# Recognition of an SRPBCC family protein by an antibody Fv

The target is an SRPBCC family protein from a Chloroflexota bacterium, possibly a single domain of it: MTKTKFDHITVQNDIHIHASPKSALATLSSPREYPLFLPSQISDFFPSGDGFSCKLSLPLLTETFSLTRTASDNFPVQYTATDQSRLRTLSWELTPESEREIHVRLVITIKKPRGILKTILEPLVLPVHLTQMARDTLWGLKQLLEN

The starting binder is an antibody Fv: VH: QVQLTESGPGLVAPSQSLSITCTVSGFPLKDYIVHWVRQPPGKGLEWLVVIVTSDKNNYNSALKSRLSISKDNSKSQVFLKMNSLQTDDTAMYYCARMSNHDYWGQGTTLTVSS VL: DIELTQSPATLSVTPGDSVSLSCRASQSIKPLLHWYQQKSHESPRLLIKYRSRLESGIPSRFSGSGSGTDFTLSINSVETEDFGMYFCQQSYYDYLTFGGGTKLEIK

The site combines helical residues R32, E33, P35 and L36, a loop-and-strand stretch from S43 to G49, and strand residues K55 and T62 to T64. Target residues have no prefix, while H: and L: mark the binder's heavy and light chains, numbered sequentially rather than by an antibody scheme.

All structures and binding effects described here are predicted by computer, and none is measured. Each step modifies the template, meaning the best design so far, and is compared with it. The first template is the starting Fv, which has no reliably modelled position on the target.

## CDR-H2 and the light-chain loops

The first step is H:V52L in CDR-H2, where the valine has no assignable contacts. The variant ranks lower and is set aside. Its placement is just as uncertain, so no contact explains the result.

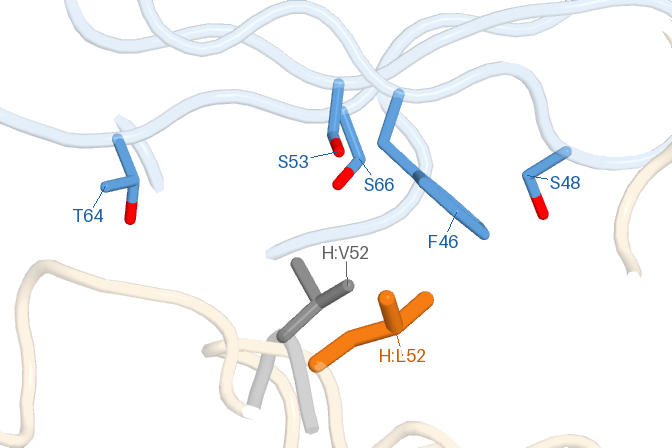
H:V52L with target F46, S48, S53, T64 and S66, showing the old side chain in gray, the new one in orange and the target in blue. These views use one predicted model apiece and draw its polar contacts as dashes; the description keeps to bonds found in a majority of the models.

L:K30S shortens a CDR-L1 lysine, whose contacts are likewise unknown. The change is predicted to be beneficial and enters the template. The Fv now takes a defined position, although the serine makes no consistent contact. Any benefit is probably indirect, perhaps from removing a long, charged side chain.

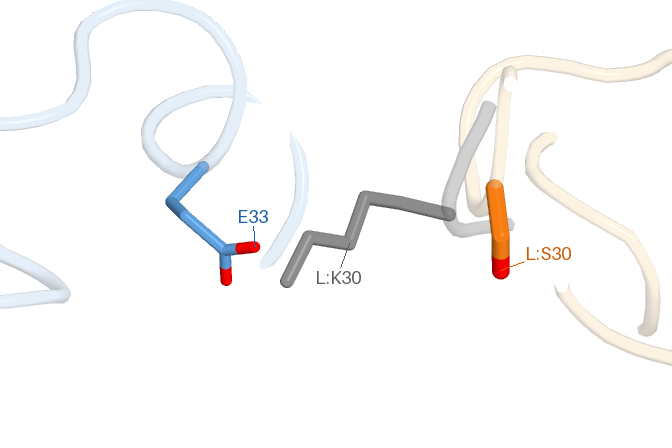
L:K30S with target E33.

In CDR-L3, L:Y93R replaces a tyrosine that only grazes R32 and P47. This is predicted to be strongly deleterious, and the tyrosine stays. The complex loses its defined arrangement. Repulsion from R32 is conceivable, but loss of the ring may matter in itself.

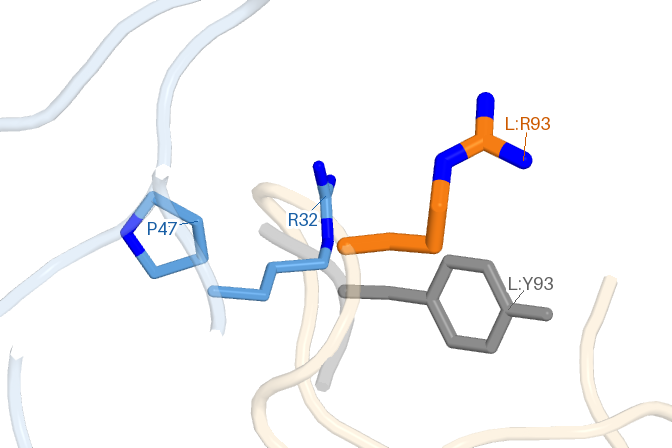
L:Y93R with target R32 and P47.

Its neighbor, changed by L:Y92K, lies against R32 and hydrogen-bonds to it through the binder's backbone. The variant ranks far lower and is dropped. No dependable binding geometry remains. Lysine could keep a backbone bond, so the likelier problem is exchanging a flat surface for a positive charge beside an arginine.

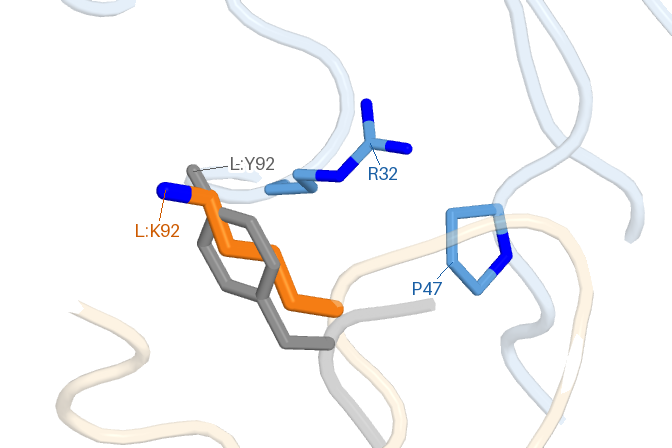
L:Y92K with target R32 and P47.

## The heavy chain opposite D44, F46 and K55

H:I33K alters a CDR-H1 isoleucine that rests on D44 and F46. The prediction is that this is damaging, so the template is unchanged. The variant cannot be placed with confidence. Lysine might pair with D44, but it probably replaces the isoleucine's branched, nonpolar surface poorly against F46.

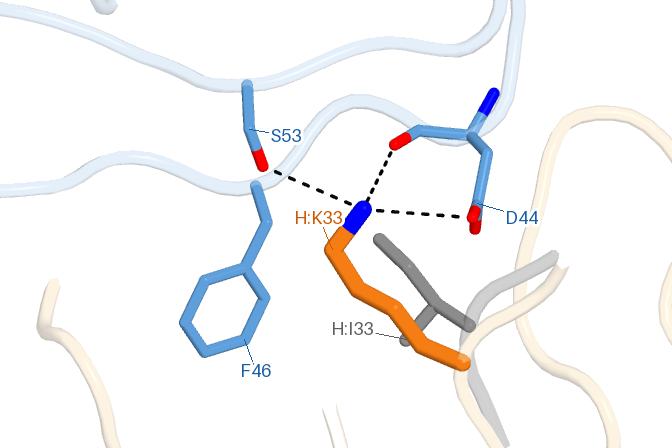
H:I33K with target D44, F46 and S53.

Next door, H:Y32D removes a tyrosine that both leans on K55 and hydrogen-bonds to it. The change is predicted to be neutral and is not adopted. The aspartate forms a salt bridge with K55 but sits near the equally negative D44. H:R97 also approaches the like-charged K55, while H:D31 loses its packing with K55 and L:Y50 with L36. These costs plausibly cancel the new ion pair.

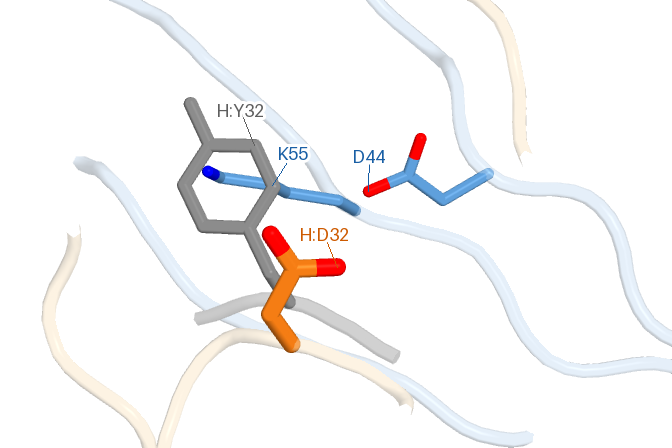
H:Y32D with target D44 and K55.

H:S99K lengthens a CDR-H3 serine that sits against D44 and hydrogen-bonds to it. The design ranks much lower, and serine is retained. The Fv no longer settles on the target. Despite the complementary charge, lysine may simply be too long for such a close approach.

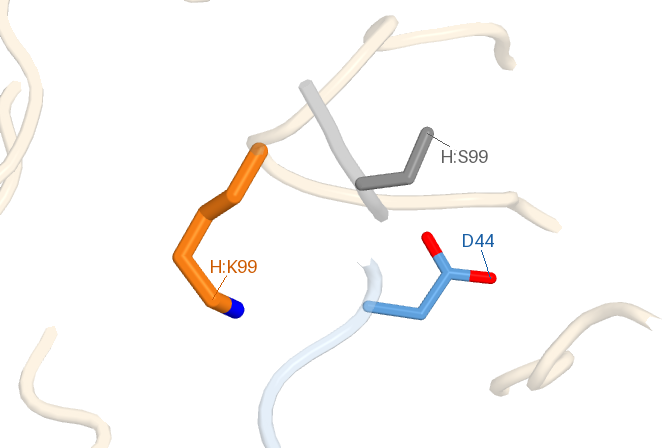
H:S99K with target D44, the variant superimposed on the earlier design's pose.

H:N57T concerns a CDR-H2 asparagine with no lasting target contact. It is predicted to be tolerated, without a gain, and is not carried forward. Threonine also stays clear of the target. Elsewhere, H:N100 gains a backbone hydrogen bond to D44, while packing is lost between H:D31 and K55 and from L:Y50 and L:R53 to L36, apparently with little net effect.

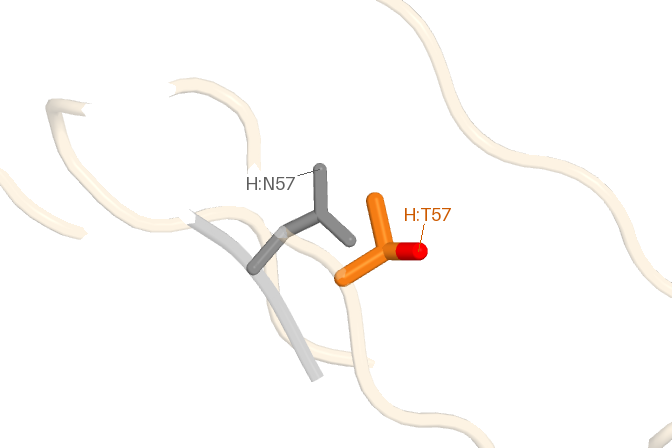
H:N57T, with no target residue near enough to draw.

The adjacent change, H:K56F, replaces a lysine that brushes S48, S53 and S66. This variant ranks lower and is discarded. The phenylalanine does reach F46, so the new contact does not explain the outcome. Possibly these serines suit a flexible, polar neighbor better than a ring.

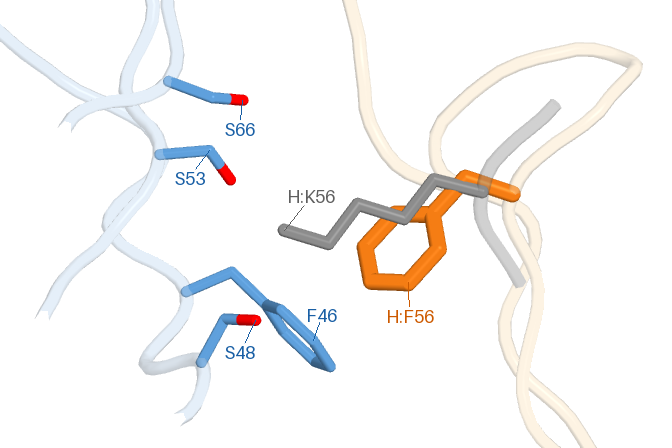
H:K56F with target F46, S48, S53 and S66.

## The light chain opposite L36 and P47

L:Y93L returns to the tyrosine at the fringe of R32 and P47. Leucine is predicted to be severely damaging, and L:Y93 remains. The binding arrangement again becomes uncertain. Since a charged and a nonpolar replacement both fare badly, the tyrosine may support the shape of CDR-L3, a role its sparse target contacts would not reveal.

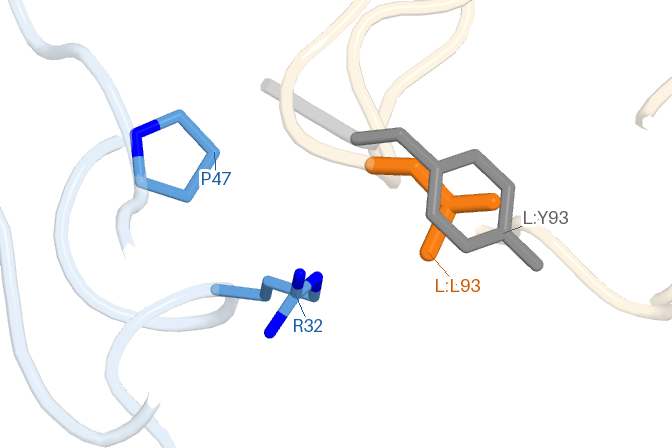
L:Y93L with target R32 and P47.

L:P31Y exchanges a CDR-L1 proline nestled against L36. The result ranks far below the template and is not kept. No reliable complex emerges. Proline is compact and restricts the backbone, so tyrosine could both loosen the loop and crowd the target helix.

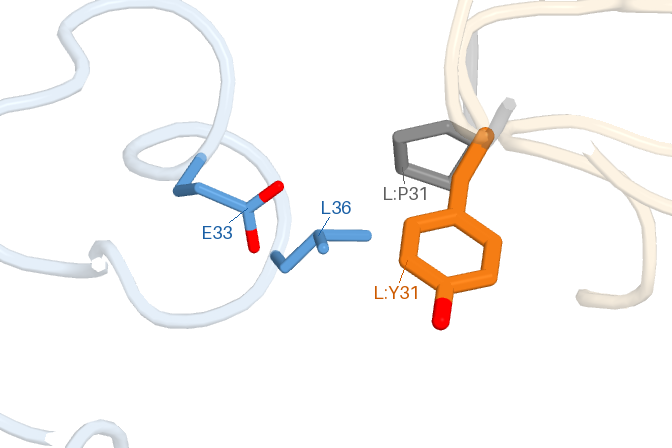
L:P31Y with target E33 and L36.

At the base of CDR-L3, L:S91K replaces a serine in marginal contact with P47. A strongly deleterious effect is predicted, and the template stands. The Fv loses its defined position, possibly because a charge is poorly accommodated in the mostly nonpolar surroundings of P47.

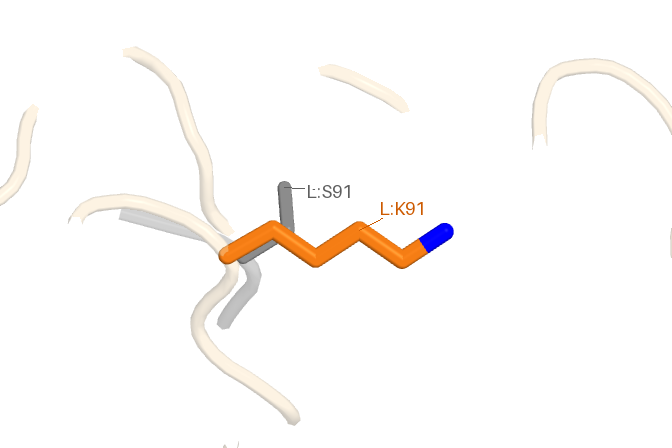
L:S91K, with no target residue close enough to show.

L:S91F changes the same serine, with its faint P47 contact, to an aromatic residue. This is predicted to be advantageous and becomes part of the template. The ring meets F45 and P47, L:L32 gains contact with both, and L:P31 reaches R32. On the heavy side, H:V50 and H:V52 lose their packing with F46, and H:D31 with K55. Taken with the lysine result, this suggests that the position has room for bulk, provided it is hydrophobic.

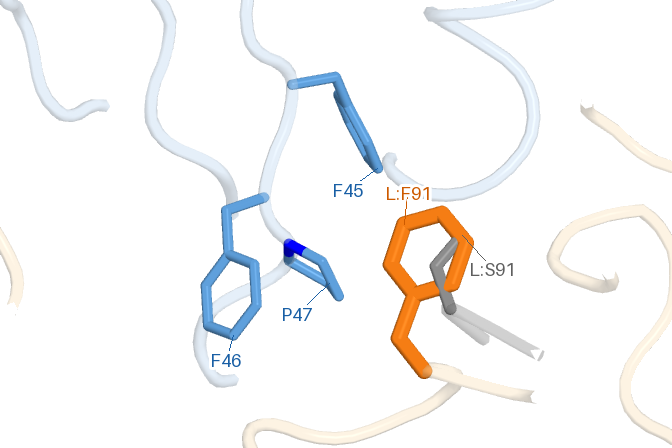
L:S91F with target F45, F46 and P47.

## Both chains around F46 and the T64 strand

H:D31L replaces a CDR-H1 aspartate that now only skims K55 and T64. The variant ranks higher and is the new template. Leucine lies against E63. It probably covers the hydrocarbon part of that side chain while removing a negative charge from an acidic neighborhood.

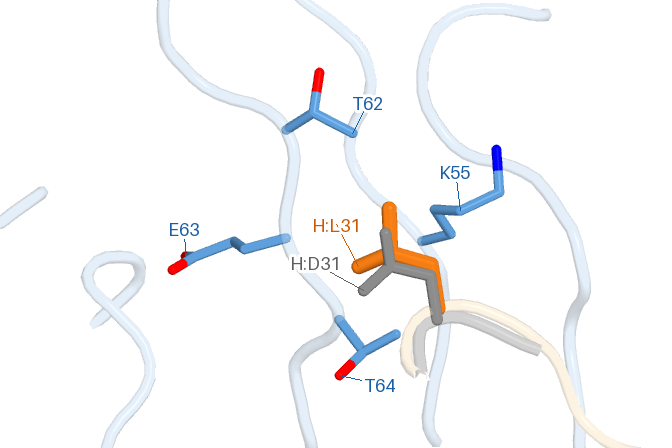
H:D31L with target K55, T62, E63 and T64.

H:I33T revisits the isoleucine, which in this template contacts F46. The change is predicted to be deleterious, so isoleucine stays. Threonine makes no stable contact, H:T53 loses its hydrogen bond and packing with T64, and H:N100 loses its backbone bond to D44. Both this and the lysine variant suggest that nonpolar contact with F46 helps seat the heavy chain.

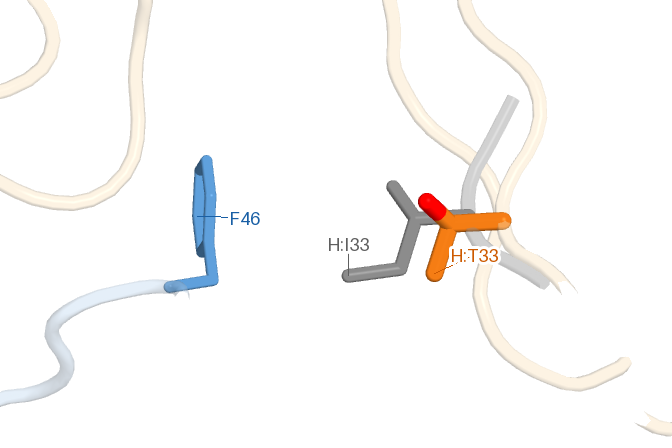
H:I33T with target F46.

The next step pairs L:R53Y with L:D94Y. The CDR-L2 arginine hydrogen-bonds to the backbone of P35 and L36, while the CDR-L3 aspartate lightly touches F46 and P47. Together they rank far lower, and neither is kept. The complex is no longer well defined. Lost backbone bonds or crowding near F46 could be responsible, and the two effects cannot be separated.

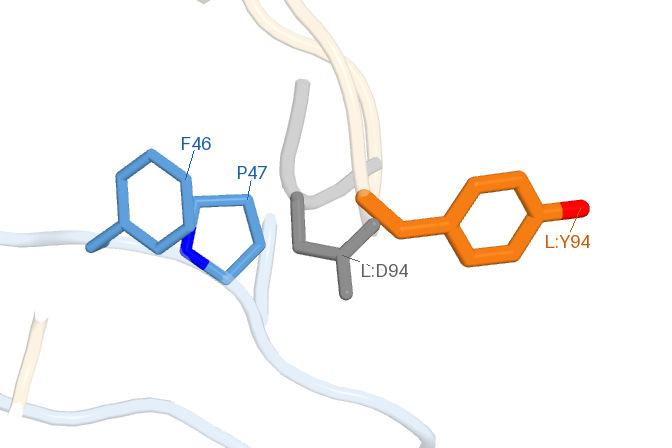
L:D94Y with target F46 and P47.

Another step combines H:V52L with L:D94E. The valine has no persistent contact in this template, and the aspartate is still at the edge of F46 and P47. The pair is predicted to be beneficial and is adopted. Leucine reaches F46, while glutamate lies along F46 and S48 and hydrogen-bonds to S48 and the backbone of G49. An extra carbon in each side chain plausibly closes a gap, but neither change can take the credit alone. H:V52L ranked lower by itself in the starting Fv, so any value it has probably depends on context.

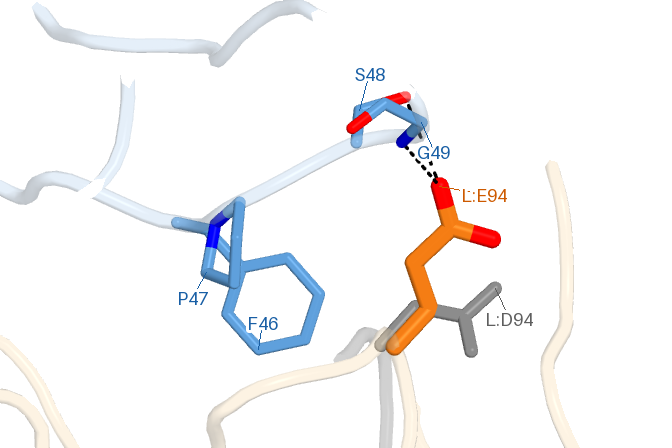
L:D94E with target F46, P47, S48 and G49.

## The assembled interface

The best design carries H:D31L, H:V52L, L:K30S, L:S91F and L:D94E. It ranks far higher than the starting Fv and has a confidently predicted interface.

Its sequence is: VH: QVQLTESGPGLVAPSQSLSITCTVSGFPLKLYIVHWVRQPPGKGLEWLVVILTSDKNNYNSALKSRLSISKDNSKSQVFLKMNSLQTDDTAMYYCARMSNHDYWGQGTTLTVSS VL: DIELTQSPATLSVTPGDSVSLSCRASQSISPLLHWYQQKSHESPRLLIKYRSRLESGIPSRFSGSGSGTDFTLSINSVETEDFGMYFCQQFYYEYLTFGGGTKLEIK

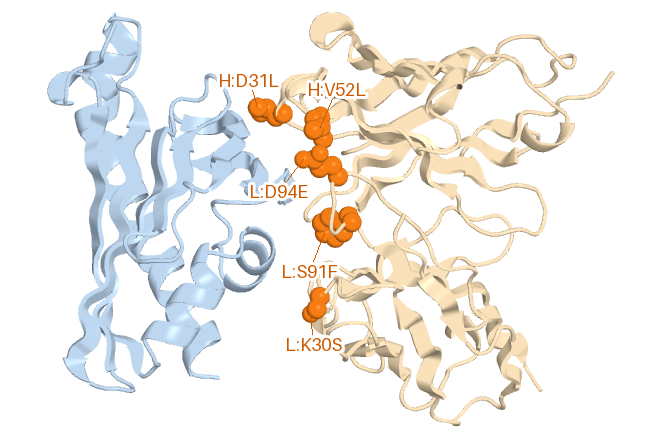
The whole final complex, with the target in pale blue, the binder in pale orange and the side chains that differ from the start as orange spheres.

The predictions favor a hydrophobic center built around F45, F46 and P47. H:I33, H:L52, L:F91 and L:L96 gather around F46, with L:F91 also covering P47 and L:L32 meeting F45 and P47. At the edge of this patch, L:E94 has the reach to hydrogen-bond with S48 and G49.

On the helical side, the favored arrangement keeps the compact L:P31 against R32 and L36, the aromatic L:Y92 against R32, and L:Y50 and L:R53 at P35, the arginine bonding to its backbone. Tyrosine is preferred at L:93 and serine over lysine at L:30, although neither makes substantial contact. On the heavy side, the models favor the small polar H:S99 and H:N100 at D44, H:T53 bonding to T64, and a nonpolar H:L31 against E63. K55 accepts either tyrosine or aspartate at H:32.

The predictions argue against positive charges at H:33, H:99 and L:91 to L:93, a smaller polar residue at H:33, and large rings at L:31 or H:56. On this surface, well-fitted nonpolar side chains framed by hydrogen bonds are expected to serve better than added charge pairs.